# Swap by swap: a minibinder for a bacterial TM2 domain-containing protein

The target is a bacterial TM2 domain-containing protein, or possibly one domain of it.

Target sequence: MDTQKVDMFMMMNAKYFEGHHLNAIREKLLSLDESQWQRLQLTQFKDPTTALLISIFAGAYGIDRFYIGDTGMGVGKLLTCGGFMIWAIVDWFLIQGATKEKNAMAFNNAFL

Starting binder: QLHILIMKIIHHIFATIIIKKEIKELKEYVKEYAPKYEGNEEFKELFEKKVEEEIELIEIMIKLNNVNLQPLLKDIKKYLEKVFHHQ

The predicted pose of the binder on its target:
């Protein structure tokens, strides 16, 4: 892909991924053809900062896990009232990493 | 009574820690990518808008948790103004 398009993608989307994934993501983007690039543009990433806000505001109901598509854990938090609030508070520290991992999976799945 | 107060203190401490971490990460994000938009006004505008959205989310988190981080938020806003408007 054109270097300018790759740099724009990285600038706009780097926050959605773990820092140690960024070099591999950039190299993958440079290797894409136009068809793969268009499929990637249809992929929606979840915002780790929004996930954190949801986790603090509504994490006891599992809404943060539902936001990132982690339905199993979301149901578990809902049925346990956030694990008596302990799980809800722990997830303030975990939800951003979980969001970035879901985004990395979505990025890789765009090319299948 | 006492257990409610303890939970409020714990909540406030952890909210302060995690929100400070968010502010630090935003500053590192700007520091890494701000030089890459140099010479391209379209990228600069898009990047600045993205950063402003992050600041708004952090502001909401500060207000919802009643943490004393408004001075730190003000300092990062001044840094960002220098980065995007300068000079």
């Amino acid at each position: 892909m054109d270097t300018q398009k790759v740099d724009m993608f990285m600038m706009m989307n780097a926050k959605y991924f773990e820092g140690h994934h960024l070099n591999a993501i950039r190299e993958k983007l440079l290797s894409l053809d136009e068809s793969q690039w268009q499929r990637l543009q249809l992929t929606q990433f979840k915002d780790p900062t929004t996930a954190l806000l949801i986790s603090i505001f509504a994490g006891a109901y599992g809404i943060d896990r539902f936001y990132i598509g982690d339905t199993g854990m979301g149901v578990g938090k809902l049925l346990t009232c956030g694990g008596f609030m302990i799980w809800a508070i722990v997830d303030w520290f975990l939800i951003q990493g979980a969001t970035k991992e879901k985004n990395a999976m979505a990025f890789n799945n765009a090319f299948l | 009574q006492l257990h409610i107060l303890i939970m409020k203190i714990i909540h406030h401490i952890f909210a302060t820690i995690i929100i400070k971490k968010e502010i630090k990460e935003l500053k590192e994000y700007v520091k890494e990518y701000a030089p890459k938009y140099e010479g391209n006004e379209e990228f600069k505008e898009l990047f600045e808008k993205k950063v402003e959205e992050e600041i708004e989310l952090i502001e909401i988190m500060i207000k919802l948790n009643n943490v004393n981080l408004q001075p730190l938020l003000k300092d990062i806003k001044k840094y960002l103004e220098k980065v995007f408007h300068h000079q």

Every structure and outcome here is a computed prediction, with no binding measurement behind it.

## Round 1: E22R, L57I and M61R

Do E22R, L57I and M61R together improve predicted binding over the starting design, our first incumbent?

Prediction: No, the variant is expected to bind far worse.

In the incumbent, E22 hydrogen-bonds to target Q96, L57 rests on target T49, and M61 covers target L52 and L53. The variant cannot be placed reliably. Reversing a charge and putting arginine against leucines are both plausible costs, but we cannot separate them.

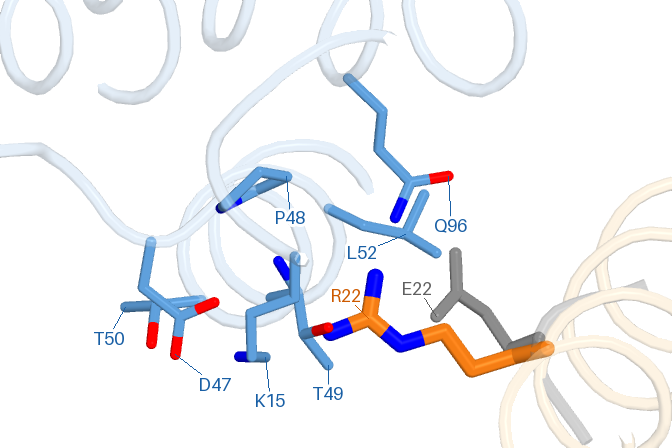
E22R laid onto the incumbent's pose, with the old side chain gray, the new one orange and target residues, including T49, L52 and Q96, blue. Each close-up shows one of several predicted models, with close polar atoms joined by dashes; the text goes by what most predictions agree on, which may be fewer bonds.

## Round 2: L46P

Does L46P give better predicted affinity than the incumbent has?

Prediction: Yes, modelled affinity improves, and L46P is carried forward.

In binder helix 2, leucine touches target M8 and M12, whereas proline touches M8 and M11. Binder E42 gains a hydrogen bond to target Q4, and binder I17 and I18 reach target F93 and W92, though binder Y33 leaves target M11 and A14. Proline usually disrupts helices; near the start of this one, it may adjust how the binder sits.

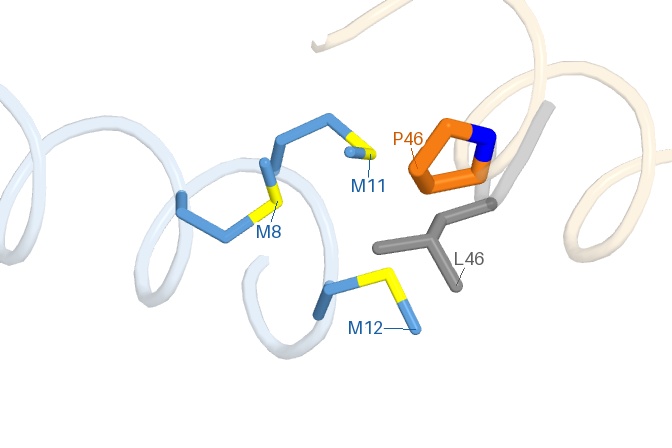
L46P beside target M8, M11 and M12.

## Round 3: H11R, A15S and E22H

True or false: H11R, A15S and E22H change the incumbent's predicted binding very little?

Prediction: False; computed binding deteriorates sharply.

All three sit in binder helix 1, where H11 and A15 lie against target W92, and E22 hydrogen-bonds to target T49 and Q96. No dependable pose emerges for the variant, so we cannot tell which swap does the damage.

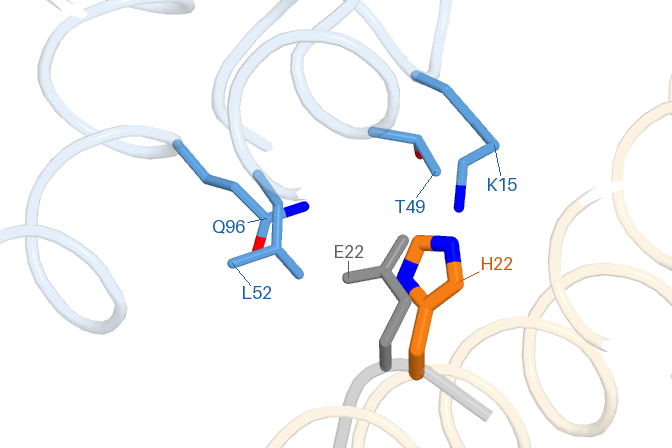
E22H laid onto the incumbent's pose, near target K15, T49, L52 and Q96.

## Round 4: L5I

Is the L5I variant expected to bind more tightly than the incumbent?

Prediction: No, it is modelled to bind about as tightly, and the incumbent stays.

Neither leucine nor its isomer isoleucine keeps contact with the target from this helix 1 position, which probably explains the indifference.

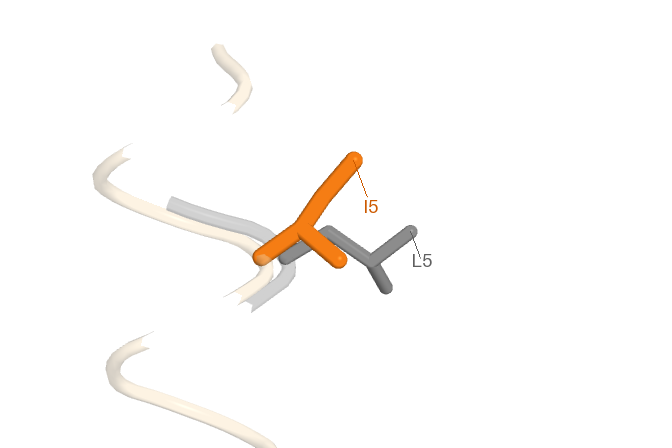
L5I, with no target residue close enough to draw.

## Round 5: L5I, H11R and L69F

Do L5I, H11R and L69F together make predicted binding better?

Prediction: Yes, computed binding goes up greatly, and all three join L46P in the incumbent.

Binder H11 touches only target W92, while the longer arginine also reaches I56 and F57. Its flat, charged tip is well suited to aromatic rings. Binder M7 now meets target I89 and W92, and binder A15 meets target I56.

Binder positions 5 and 69 stay off the target, and L5I alone changes little. H11R is thus the likeliest contributor, although no variant isolates it and it does not rescue the combination in round 3.

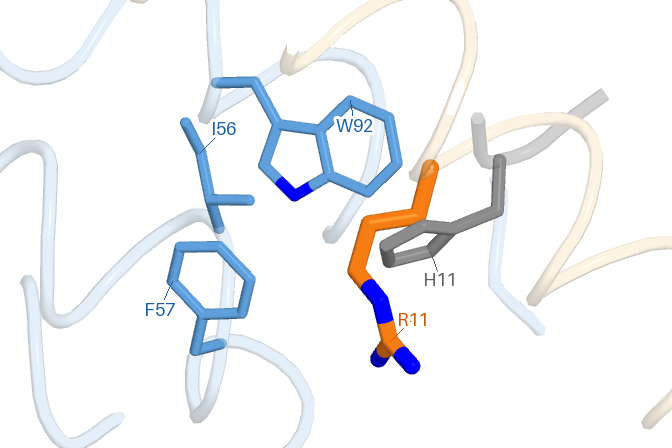
H11R beside target I56, F57 and W92.

## Round 6: N68H

Does N68H raise predicted affinity above the incumbent's?

Prediction: No, expected affinity is far poorer.

This binder loop position has no lasting target contact before or after. Yet binder M7 loses target I89 and W92, and binder R11 trades packing on target I56 for a hydrogen bond to its backbone. The effect may be indirect; local contacts do not explain it.

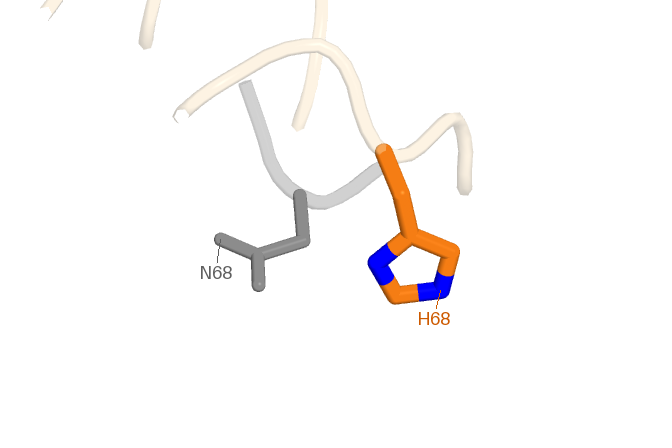
N68H, with no target residue in drawing range.

## Round 7: H12Q

True or false: H12Q leaves predicted binding close to the incumbent's?

Prediction: False; modelled binding falls steeply.

Neither side chain holds on to the target. Next door, however, binder R11 loses target F57, while binder M7 and A15 lose target W92 and I56, respectively. Perhaps H12 helps position this stretch of helix 1.

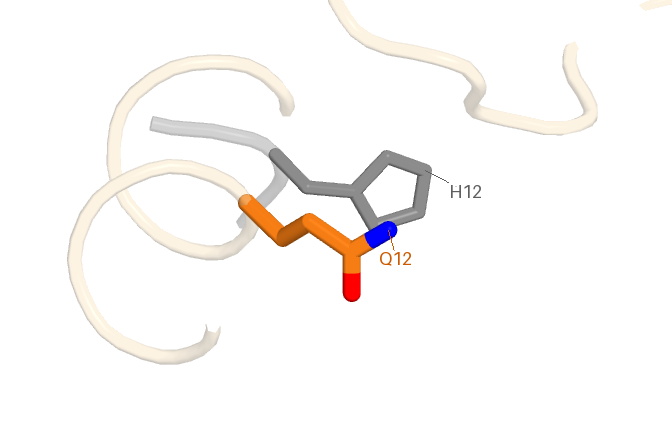
H12Q, with no target residue near enough to show.

## Round 8: A15S

Should we expect the A15S variant to bind more tightly than the incumbent?

Prediction: No, it is computed to bind far less tightly.

Alanine's methyl group sits against target I56, whereas serine lies against target W92. Binder M7 also loses target I89 and W92. A hydroxyl probably suits this nonpolar patch poorly, since it must give up water with little in return.

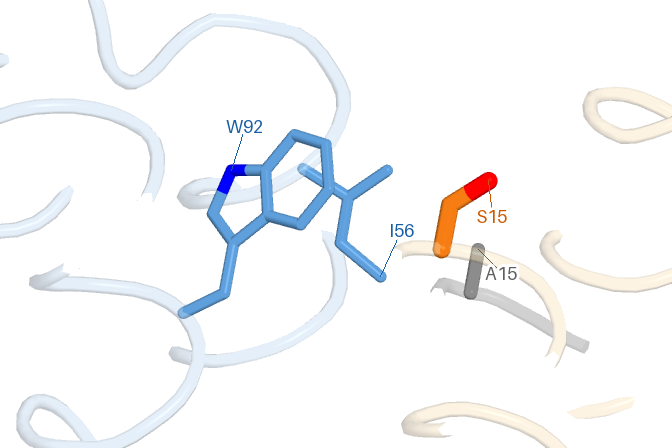
A15S beside target I56 and W92.

## Round 9: K50I

Does K50I improve predicted binding?

Prediction: No, the variant is expected to bind much worse.

Lysine does two jobs from binder helix 2: its carbon chain lies along target M12, and its amine hydrogen-bonds to target Y16. Isoleucine touches target M11 and M12 but cannot make that bond. The added nonpolar contact apparently fails to compensate.

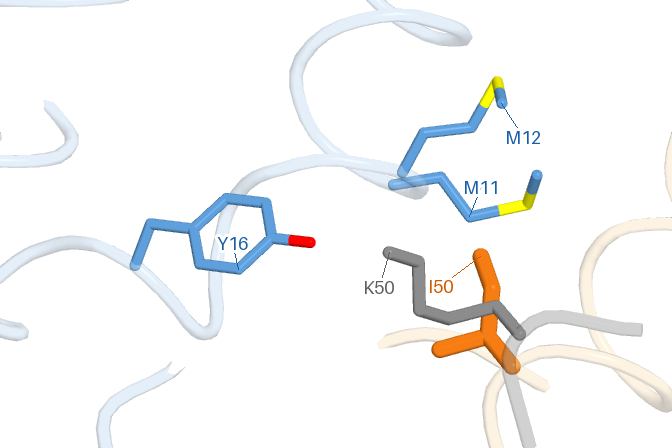
K50I beside target M11, M12 and Y16.

## Round 10: A15W, Y29F and L57H

Do A15W, Y29F and L57H give better predicted affinity than the incumbent has?

Prediction: No, computed affinity is far poorer.

With no trustworthy pose, we can only reason from the old contacts. Tryptophan may crowd target I56, phenylalanine lacks the hydroxyl that bonds to the backbone of target M11, and histidine may fit less well than leucine against target T49 and T50.

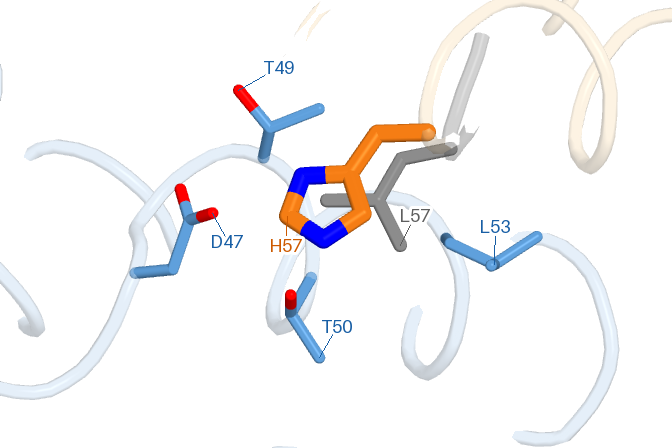
L57H laid onto the incumbent's pose, near target D47, T49, T50 and L53.

## Round 11: A15S, E22H and E59K

True or false: A15S, E22H and E59K make little difference to predicted binding?

Prediction: False; modelled binding deteriorates greatly.

Binder S15 only grazes target I56 and W92. Binder H22 touches target T49 and L52 but lacks glutamate's hydrogen bond to Q96, and binder position 59 stays off the interface. Since A15S is costly alone, the share of the other swaps is unknown.

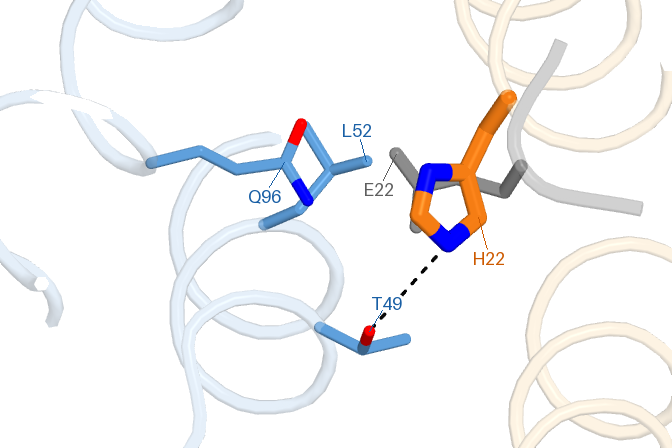
E22H beside target T49, L52 and Q96.

## Round 12: F47W, K50G and E54V

Is the variant with F47W, K50G and E54V predicted to bind more tightly than the incumbent?

Prediction: No, its expected binding is far weaker.

These helix 2 swaps enlarge the ring against target M11 and remove the groups that hydrogen-bond to target Y16 and T49. Glycine may also loosen the helix. The variant's placement is too uncertain to choose among these explanations.

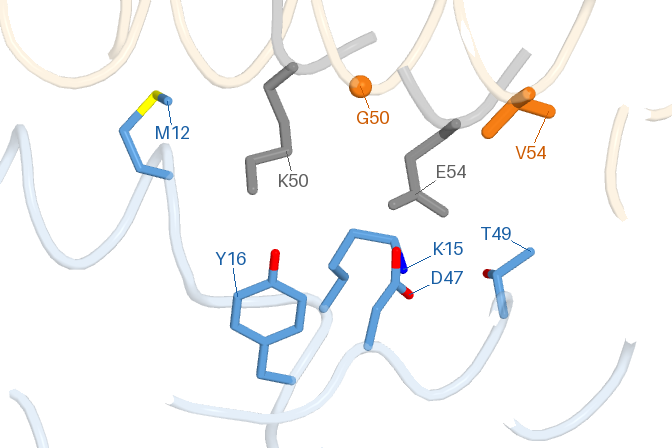
E54V and K50G laid onto the incumbent's pose, near target M12, K15, Y16, D47 and T49.

## Round 13: A15S, N40R and E52K

Do A15S, N40R and E52K make predicted binding better?

Prediction: No, computed binding is much worse.

In a binder loop, N40 only brushes target Q4, while arginine forms a salt bridge with target D7. Binder position 52 makes no stable contact either way. Serine at binder position 15 gives up target I56, and any benefit of the salt bridge seems too small to offset the losses.

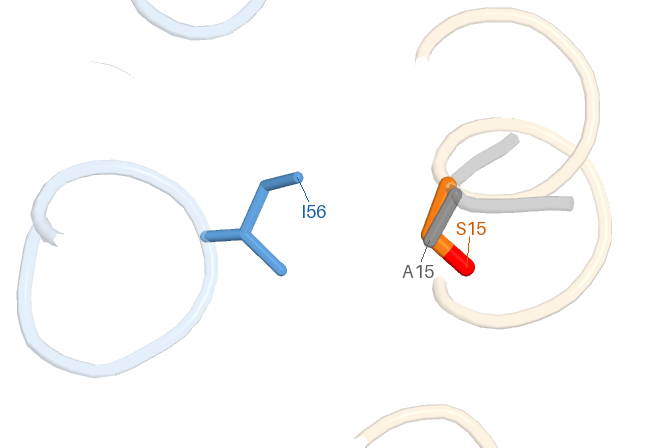
A15S beside target I56.

## Round 14: E54A

Does E54A improve on the incumbent's predicted affinity?

Prediction: No, modelled affinity is far poorer.

Binder E54 sits near the like charge of target D47, but it also lies against target K15 and hydrogen-bonds to T49. Alanine keeps none of these contacts. They appear to be worth more than relief from the repulsion.

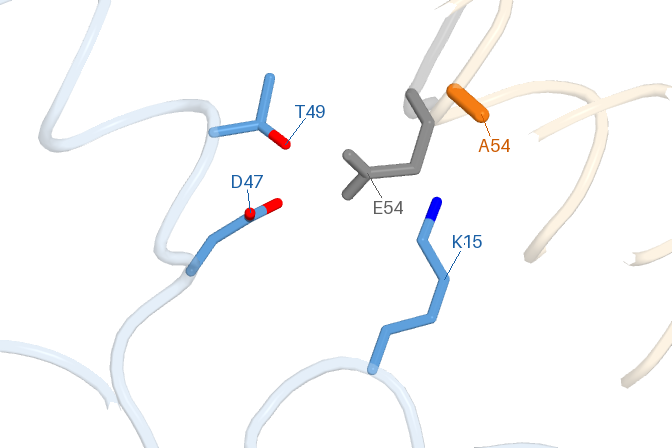
E54A beside target K15, D47 and T49.

## Round 15: L64V

True or false: L64V hardly changes the incumbent's predicted binding?

Prediction: False; expected binding drops sharply.

Both side chains touch target F57 from the end of binder helix 2, but in the variant binder M7 loses target M85, I89 and W92. Valine is shorter and less comfortable in a helix, so it may shift the binder. The local contact alone does not explain the drop.

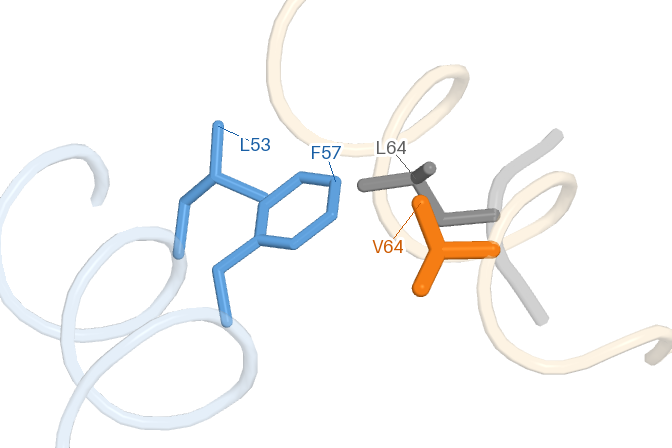
L64V beside target L53 and F57.

## Round 16: A15S, K36Y and F84H

Do A15S, K36Y and F84H give tighter predicted binding than the incumbent's?

Prediction: No, the variant is modelled to bind far less tightly.

Binder Y36 reaches target D7, which lysine does not, and position 84 in binder helix 3 stays clear of the target. Binder S15 only skims target I56, and binder I18 loses target I56 and F93. A15S could again account for the result.

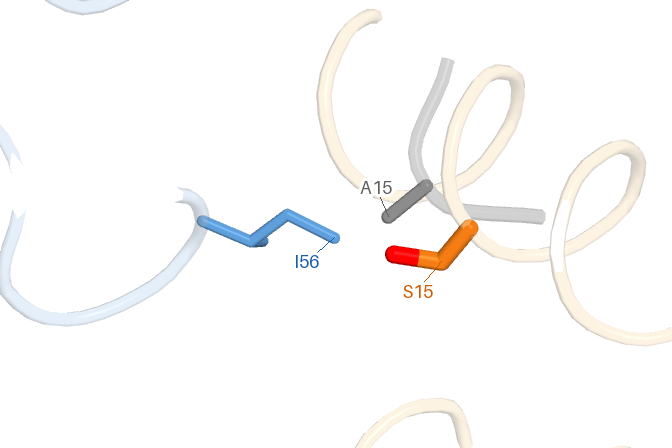
A15S near target I56.

## Round 17: E22H, K27I and L80I

Do E22H, K27I and L80I strengthen predicted binding?

Prediction: No, computed binding is far worse.

Of the original binder residues, only E22 engages the target, at L52 and Q96, and the variant finds no convincing pose. Losing that glutamate is a reasonable suspect, but K27I and L80I could disturb the binder's own fold.

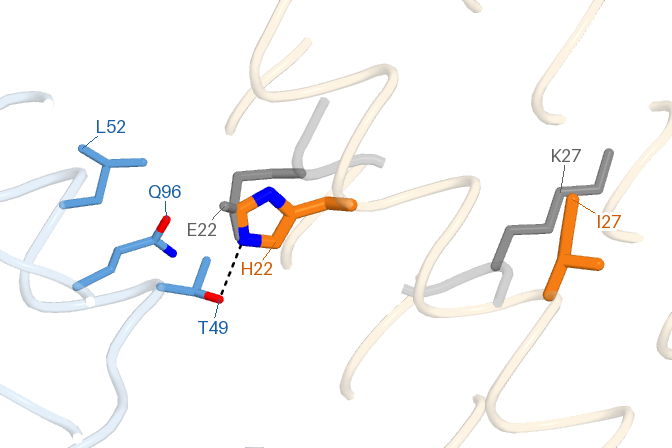
E22H and K27I, shown with target T49, L52 and Q96.

## Round 18: A15S, K36Y and K50I

Do A15S, K36Y and K50I give better predicted affinity than the incumbent has?

Prediction: No, expected affinity is much poorer.

Binder Y36 again meets target D7. Binder position 15, however, loses its hold on target I56, and binder I50 keeps target M12 without the bond to Y16. The new tyrosine contact evidently cannot rescue two swaps that are each costly alone.

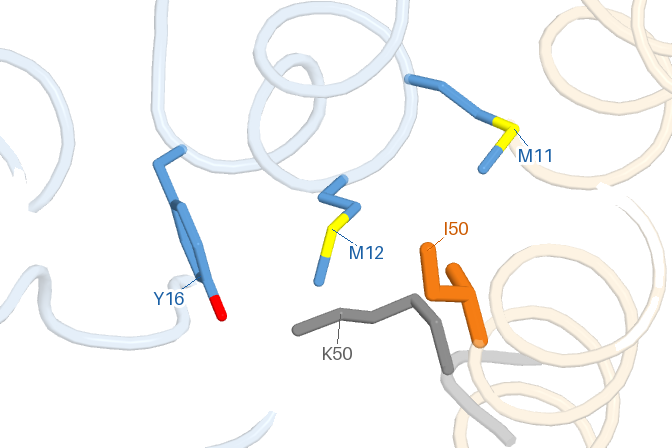
K50I near target M11, M12 and Y16.

## Round 19: E42H

True or false: compared with the incumbent, E42H changes predicted binding very little?

Prediction: False; modelled binding deteriorates, though less severely than in the other losses.

Early in binder helix 2, glutamate hydrogen-bonds to target Q4, whereas histidine merely brushes target M8. Binder F43 also loses target Q4, suggesting that this edge of the interface loosens.

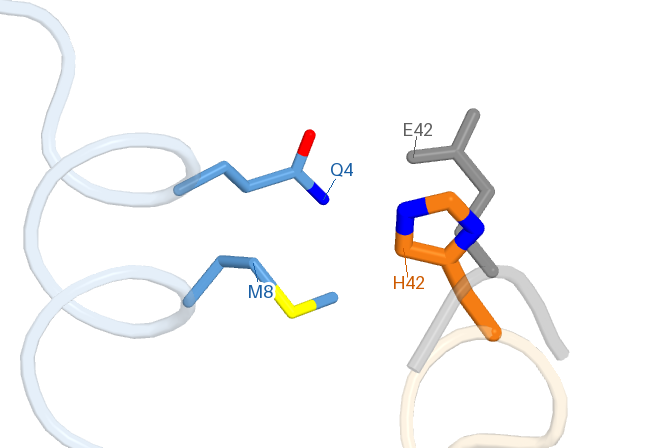
E42H beside target Q4 and M8.

## L5I, H11R, L46P and L69F together

The best design by prediction is the incumbent from round 5. It carries these four swaps, has a confidently modelled interface and is expected to bind far better than the start.

Final binder: QLHIIIMKIIRHIFATIIIKKEIKELKEYVKEYAPKYEGNEEFKEPFEKKVEEEIELIEIMIKLNNVNFQPLLKDIKKYLEKVFHHQ

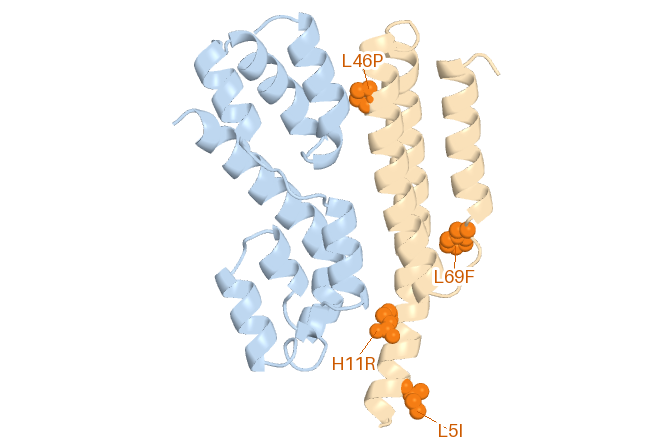
The whole final complex, with the target pale blue, the binder pale orange and the side chains that differ from the start as orange spheres.

## What does this target want from a binder?

The predictions favor broad cover of the target's nonpolar surface around L52, I56, F57, I89, W92 and F93. Binder helix 1 supplies it with hydrophobic M7, I10, F14 and I18, a long arginine at 11 and a small alanine at 15. From binder helix 2, L57, I60, M61 and L64 extend that cover across target T49, T50, L53 and F57.

At the target's methionine-rich patch of M8, M11 and M12, the favored binder offers aromatic Y33, Y37, F43 and F47, with proline preferred to leucine at 46. It also keeps side chains that can hydrogen-bond: E22 to target Q96, Y29 to the backbone of target M11, E42 to target Q4, K50 to target Y16 and E54 to target T49. Single swaps support the last three, while E22 and Y29 change only in combinations.

The predictions disfavor serine at binder position 15, valine at 64, and trading those hydrogen bonds for nonpolar contact or charge relief. They also favor keeping binder H12 and N68, a reminder that a residue can matter without touching the target.